# Recognizing a basic loop and a hydrophobic patch on a Bacilli protein

The site on this group-specific protein from Bacilli posed a problem of mixed chemistry. Lysines and arginine, which call for polar partners, lay beside hydrophobic side chains, which call for close packing. An antibody Fv had to accommodate both. All structures and outcomes below were computed, and remain unverified by experiment.

Target: MESQIIEQIKLKIKAFDDNKIFYDLDNLVTITSFSKGHIMNAFFNDSRFRKIRRKIGRKWIFPVQETNTFLKQWILEQPNE

Starting Fv: VH: EVQLVQSGAEVKKPGSSVKVSCKASGYTFNFYRMNWVRQAPGQGLEWMGEIDLFDDEIFYAQKFQGRVTITADKSTSTAYMELSSLRSEDTAVYYCARTIDGFSDHFFLAYWGQGTTVTVSS VL: DIQMTQSPSSLSASVGDRVTITCRISENAGNNLAWYQQKPGKAPKLLIYAADNLADGVPSRFSGSGSGTDFTLTISSLQPEDFATYYCQHSNINSDTFGQGTKLEIK

In silico complex, binder last:
Amino acid sequence: MESQIIEQIKLKIKAFDDNKIFYDLDNLVTITSFSKGHIMNAFFNDSRFRKIRRKIGRKWIFPVQETNTFLKQWILEQPNE
Amino acid sequence: EVQLVQSGAEVKKPGSSVKVSCKASGYTFNFYRMNWVRQAPGQGLEWMGEIDLFDDEIFYAQKFQGRVTITADKSTSTAYMELSSLRSEDTAVYYCARTIDGFSDHFFLAYWGQGTTVTVSS
Amino acid sequence: DIQMTQSPSSLSASVGDRVTITCRISENAGNNLAWYQQKPGKAPKLLIYAADNLADGVPSRFSGSGSGTDFTLTISSLQPEDFATYYCQHSNINSDTFGQGTKLEIK
Repeated sequence: MESQIIEQIKLKIKAFDDNKIFYDLDNLVTITSFSKGHIMNAFFNDSRFRKIRRKIGRKWIFPVQETNTFLKQWILEQPNE
Repeated sequence: EVQLVQSGAEVKKPGSSVKVSCKASGYTFNFYRMNWVRQAPGQGLEWMGEIDLFDDEIFYAQKFQGRVTITADKSTSTAYMELSSLRSEDTAVYYCARTIDGFSDHFFLAYWGQGTTVTVSS
Repeated sequence: DIQMTQSPSSLSASVGDRVTITCRISENAGNNLAWYQQKPGKAPKLLIYAADNLADGVPSRFSGSGSGTDFTLTISSLQPEDFATYYCQHSNINSDTFGQGTKLEIK
């Protein structure tokens, strides 16, 4: 399951839009297949992701390249249980 | 179940202040935004501001900037709105309202308190 | 400043009628539009969020459509309990704005 999630993340990131500069939170839900609650509990507060995430007004945005790099590494670090 | 329970009705004189409380239960208080919306008698809804309890950032409607103060006490899961320099046109029902989603881009208000009537009169 | 205009301001309709209320916004809202129902003496109730998503517990006779600047709330078969005032709400990155309301009266 976790290996399939990693492959889905890689495929979705590549296919999503190579020209996109920022994700919003709905984009993160789409590319990770995680719920917003799962994202919040899993990686949103990771110290590396805190340096990536930005808030413009009330809206969270995420630089695409930094986010993709982080997610590829982060998923490999997760326990299988 | 999500519940938002507000403090009781208030009668105030012009020039004074009012502080309305909103006690939340049934969800993780720190994951959501708390909003304040008022409604004068016979009038529509008017957004006053919000606190994002995830990062404690506060946003005020321009009309109320300088008169409204929004705070929260995370230990009691209670949000507060204080409106100062009250005028007769501040007579309204004041609602607290929580966003539908805990996190980010959805600012729609799914859960509402019962309302607190504030009457400003001489 | 954002201008939001609901149409009509009020209407009367019969049980079973199809009712349509519109909301026009002076800026492109994408899908950042919600609809609320408010009965006298009660807090507003979220009906539709993100233009066309039905909120939990809301009857399926309610639907939303539109994007950008023009949005519609539809009640497909009006029921007696639908007597209320309806508000649209737009949210941007700094603030929320409500429409002026549409009062729906049941004949």

Residues are numbered sequentially along each chain, not by an antibody scheme. Binder residues are labelled heavy or light, and unlabelled ones belong to the target.

At the start, heavy D52, D55 and E57 formed salt bridges with K55, while heavy E50 and light D96 paired with R58. Heavy F31, F54 and F103 covered a hydrophobic patch comprising L25, M40, F44 and W60.

## Design 1

Heavy F31->Y + F103->L + H106->S ranked about level with the start, which remained the running best. In CDR-H1, the tyrosine stayed against M40 and added a hydrogen bond to N41. In CDR-H3, leucine still covered L25, M40 and F44, suggesting that an aromatic ring was unnecessary there. The serine gave up only marginal contacts.

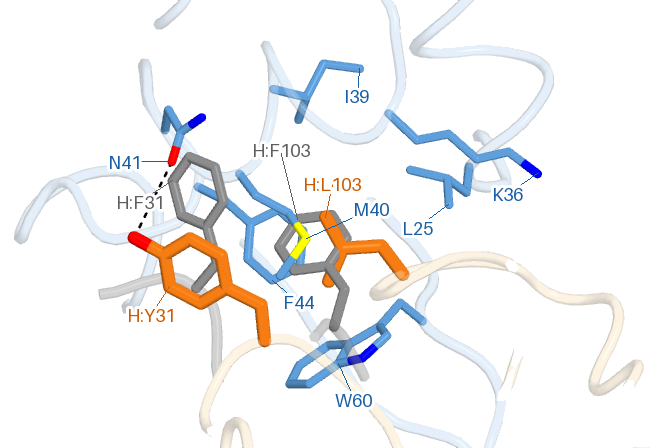
Heavy F103->L and F31->Y near L25, M40, N41 and F44, with old side chains gray, new ones orange and target residues blue. In every panel, a dashed line is a polar contact in that particular model; the discussion ignores those that don't recur across predictions.

## Design 2

Heavy F31->G + E50->S was predicted to be harmless but was not kept. Glycine lost the M40 contact, and the CDR-H2 serine lost the salt bridge to R58. New contacts elsewhere, including heavy F103 against I39, may have compensated.

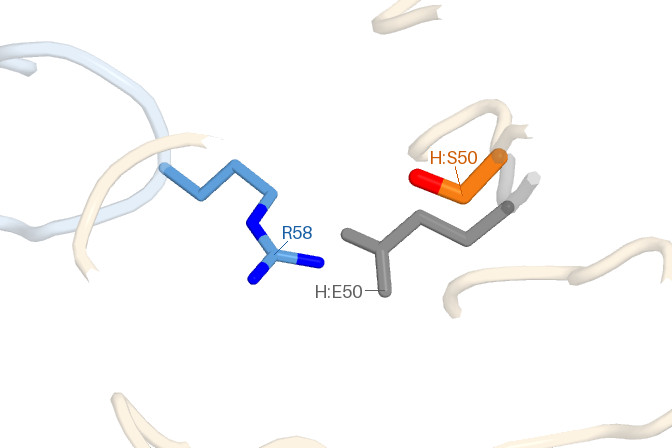
Heavy E50->S beside R58.

## Design 3

Light S91->T + S95->R left the ranking essentially unchanged and was set aside. In CDR-L3, light 91 still only grazed R58. Light 95 bonded to R58 through its backbone, which probably explained why even a positive side chain was tolerated.

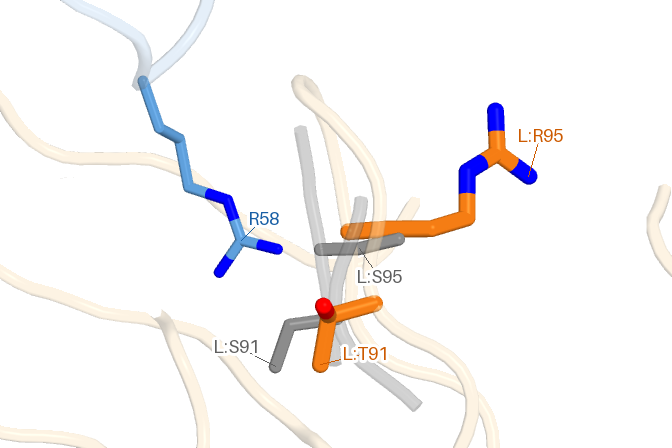
Light S95->R and S91->T around R58.

## Design 4

Heavy D55->Y + F103->L ranked far worse, and no reliable binding arrangement emerged. Because the leucine had been tolerated in design 1, suspicion fell on the tyrosine, which put a bulky neutral ring in place of a CDR-H2 carboxylate paired with K55.

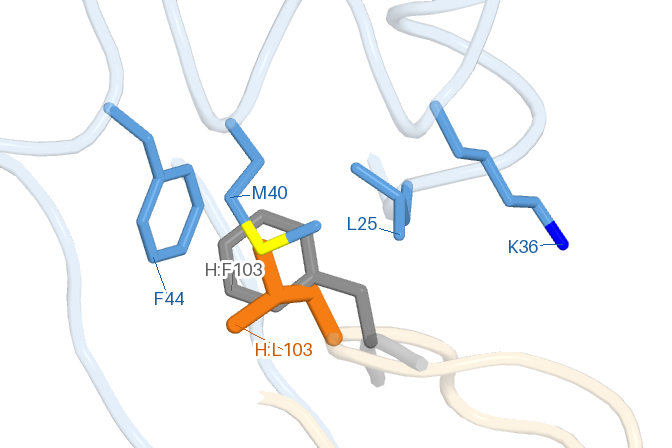
Heavy F103->L, laid onto the earlier design's pose, near L25, K36, M40 and F44.

## Design 5

With heavy F54->H + F59->I, predicted binding was about the same, and the start stayed in place. The more polar histidine touched M40 instead of F44 and W60, while isoleucine preserved the packing on G57 and R58. Neither CDR-H2 phenylalanine appeared indispensable.

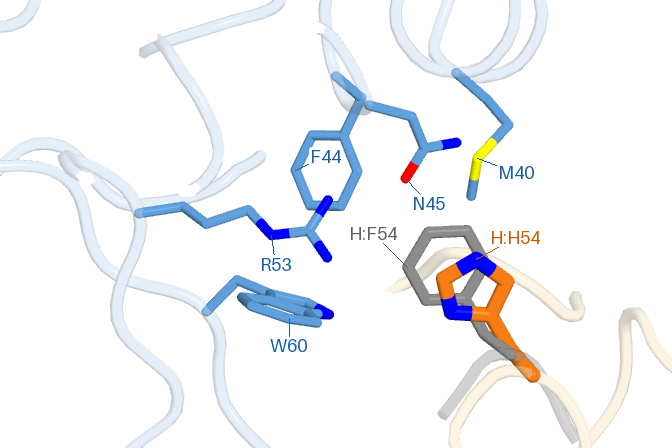
Heavy F54->H among M40, F44 and W60.

## Design 6

Heavy F31->Y + E57->Q ranked better and became the running best. The tyrosine again lay on M40. Glutamine traded a salt bridge with K55 for a hydrogen bond and packing against it. With two aspartates already serving that lysine, a third charge may have been redundant, although neither mutation was tested alone.

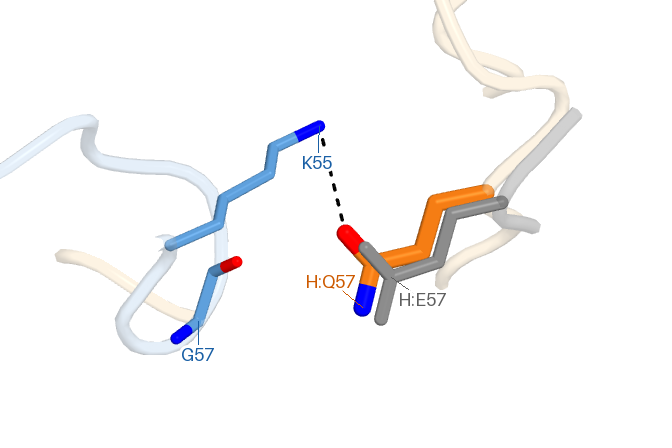
Heavy E57->Q beside K55 and G57.

## Design 7

Heavy D101->E + F103->I was expected to enhance affinity, and both mutations were carried forward. In design 6, heavy D101 had made no lasting contact. Glutamate, one methylene longer, lay against K36 and formed a salt bridge with it. Isoleucine retained L25, M40 and F44 while making less contact with K36 and I39. The longer reach was a plausible benefit, but could not be separated from the altered packing.

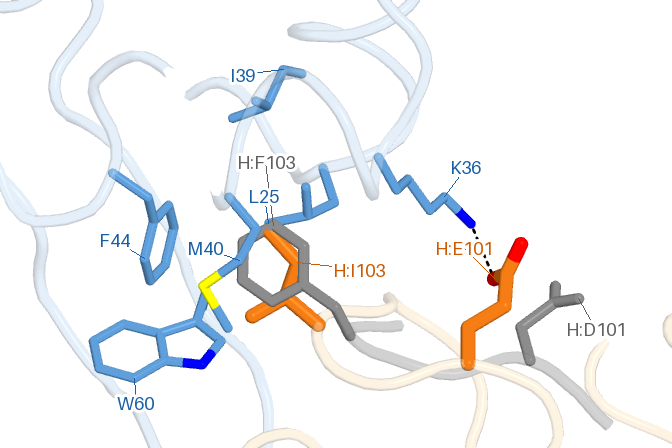
Heavy F103->I and D101->E near L25, K36, M40 and F44.

## Design 8

Heavy E101->Y + light N92->T ranked lower than design 7 and was dropped. Tyrosine still rested on K36 but could not form the salt bridge, and heavy D105 lost contacts with D24, L25 and D26. Threonine preserved the backbone hydrogen bond to R58, making the missing charge the likelier cause.

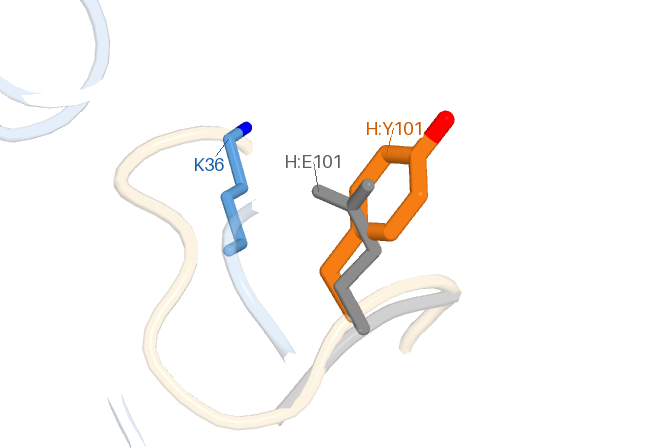
Heavy E101->Y beside K36.

## Design 9

Light I93->E weakened predicted binding and was discarded. The main chain still bonded to that of R58, but the packing on K59 disappeared, as did the salt bridge from heavy D105 to that lysine. Glutamate formed no replacement bridge. This position seemed to need a nonpolar surface against the lysine's carbon chain more than an opposing charge.

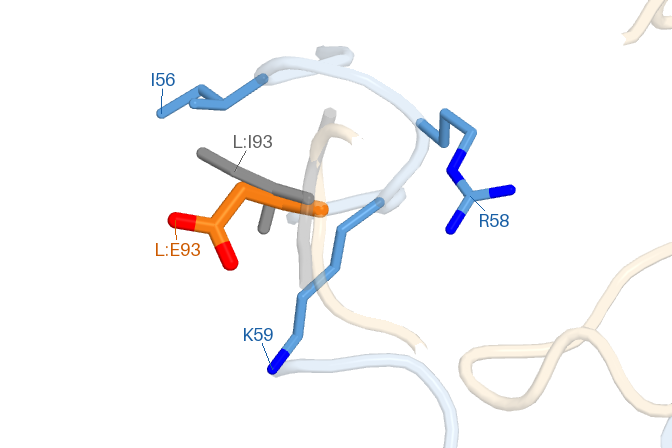
Light I93->E near I56, R58 and K59.

## Design 10

Heavy I103->P + light D96->Q ranked far lower, so design 7 stood. The complex could not be modelled with confidence. Proline might have distorted CDR-H3 where it met the hydrophobic patch, and glutamine removed a charge that had paired with R58. Either or both could have been responsible.

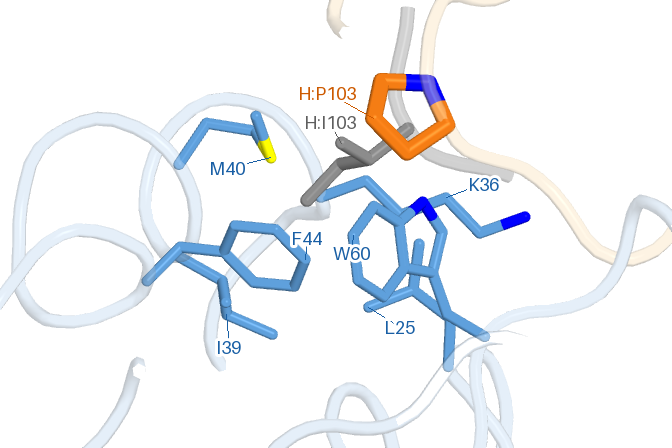
Heavy I103->P near L25, M40, F44 and W60.

## Design 11

Heavy F54->I was predicted to be helpful and gave a new running best. Isoleucine kept M40, F44 and W60 while releasing the polar N45 and R53. Heavy D55 now also lay against W60, and light I93 against I56. The compact, branched side chain may have fitted the patch more closely and let its neighbors settle.

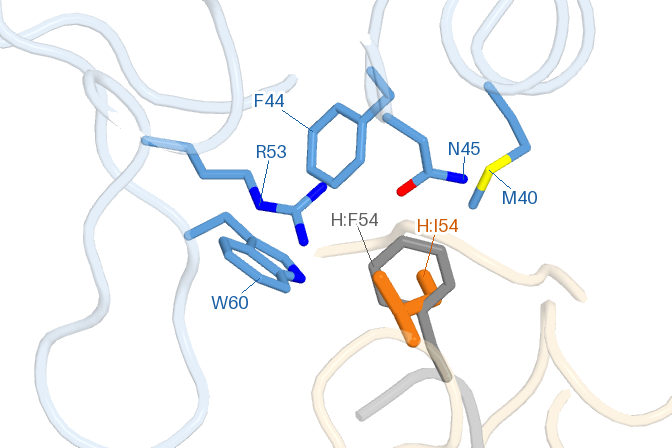
Heavy F54->I among M40, F44, N45, R53 and W60.

## Design 12

Heavy G102->P + light S95->A + light D96->T ranked higher, and all three were retained. Proline packed on K36, where glycine had made no stable contact, and may have stiffened CDR-H3. Alanine kept the backbone bond to R58, while threonine replaced the salt bridge to it with a hydrogen bond, showing that a charge at light 96 was not essential.

Elsewhere, heavy Y31 bonded to N41, and heavy D52 and I103 engaged W60, although heavy D105 lost its bridge to K59. No single mutation could be credited.

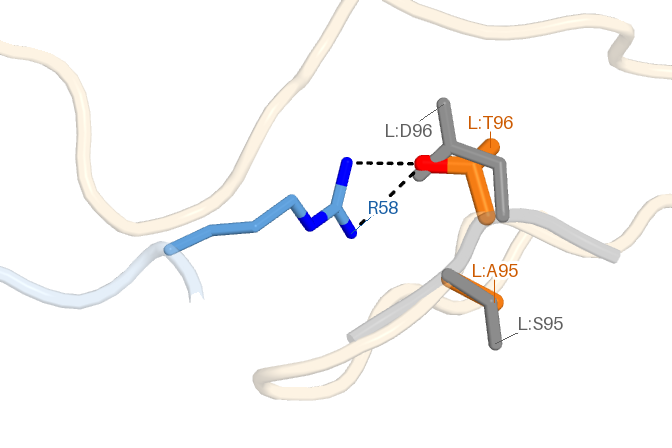
Light S95->A and D96->T around R58.

## Design 13

Heavy F59->I + light N94->G ranked much the same as design 12 and was not adopted. Isoleucine held R58 but lost G57, whose backbone gained a hydrogen bond from heavy Q57. Light 94 barely reached the target in either form.

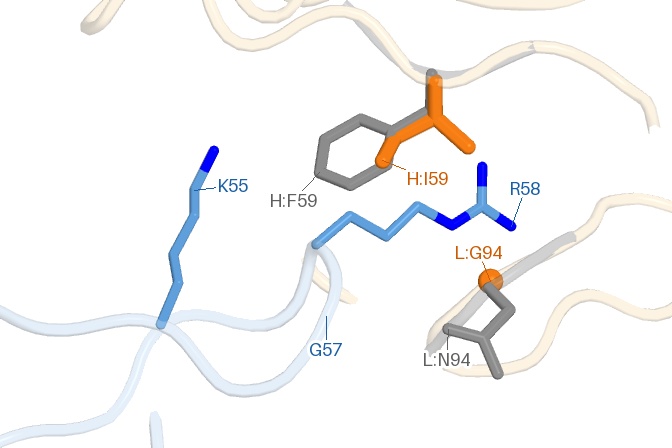
Heavy F59->I and light N94->G near K55, G57 and R58.

## Design 14

Heavy F107->Y + light T96->W was expected to reduce affinity and was rejected. The CDR-H3 tyrosine added a hydrogen bond to the R58 backbone, but tryptophan offered packing where threonine had offered a hydrogen bond. Light A95 also lost its bond to R58, and the positive heavy R33 now lay close to that arginine. The added bulk probably disturbed its polar surroundings.

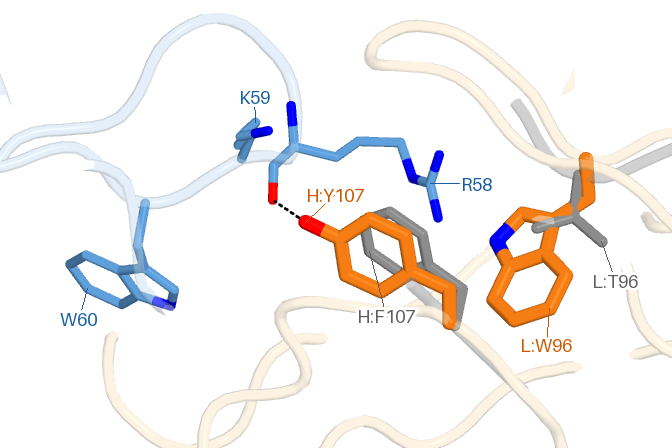
Heavy F107->Y and light T96->W near R58, K59 and W60.

## Design 15

Heavy R33->A + Q57->D ranked worse and was not kept. In CDR-H1, alanine removed a positive charge near K55, but also a hydrogen bond to the R58 backbone. The new aspartate paired with K55, while heavy D55 switched from K55 to R53 and heavy D52 lost its bond to W60. The apparently better charge match may have come at the cost of an established network.

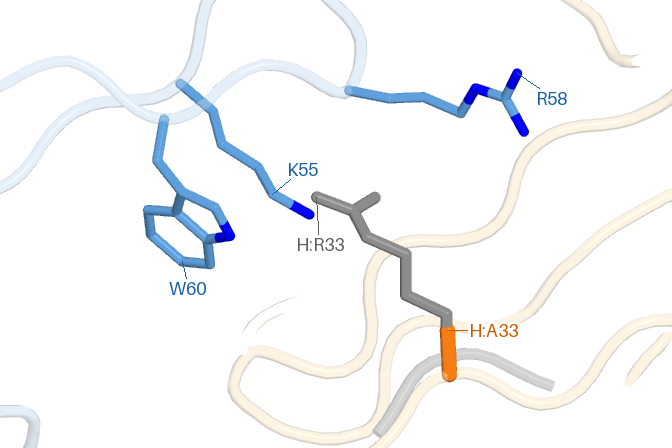
Heavy R33->A near K55, R58 and W60.

## What the target favored

Design 12 was the best overall, ranking far above the start with a confidently modelled interface. It carried heavy F31->Y + F54->I + E57->Q + D101->E + G102->P + F103->I and light S95->A + D96->T.

Final Fv: VH: EVQLVQSGAEVKKPGSSVKVSCKASGYTFNYYRMNWVRQAPGQGLEWMGEIDLIDDQIFYAQKFQGRVTITADKSTSTAYMELSSLRSEDTAVYYCARTIEPISDHFFLAYWGQGTTVTVSS VL: DIQMTQSPSSLSASVGDRVTITCRISENAGNNLAWYQQKPGKAPKLLIYAADNLADGVPSRFSGSGSGTDFTLTISSLQPEDFATYYCQHSNINATTFGQGTKLEIK

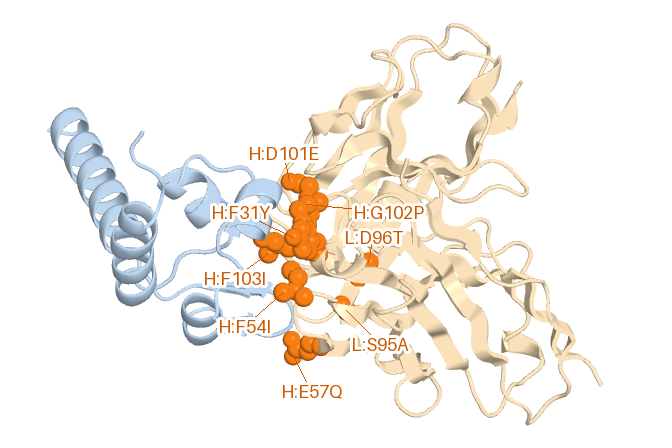
The final complex, with the target pale blue, the binder pale orange and side chains that differ from the start as orange spheres.

On the hydrophobic patch, the predictions favored branched aliphatic side chains at heavy 54 and 103, with tyrosine at heavy 31 reaching M40 and N41. K55 was best served by aspartates at heavy 52 and 55 and a neutral amide at heavy 57, and K36 by glutamate and proline at heavy 101 and 102. R58 was held by heavy R33 and E50, aromatic rings at heavy 59 and 107, the CDR-L3 backbone and a small polar residue at light 96. K59 suited a nonpolar partner at light 93.

The predictions argued against an acid at light 93. Less certainly, since these mutations came in pairs, they disfavored large rings at heavy 55, heavy 101 or light 96, proline at heavy 103, and removal of heavy R33.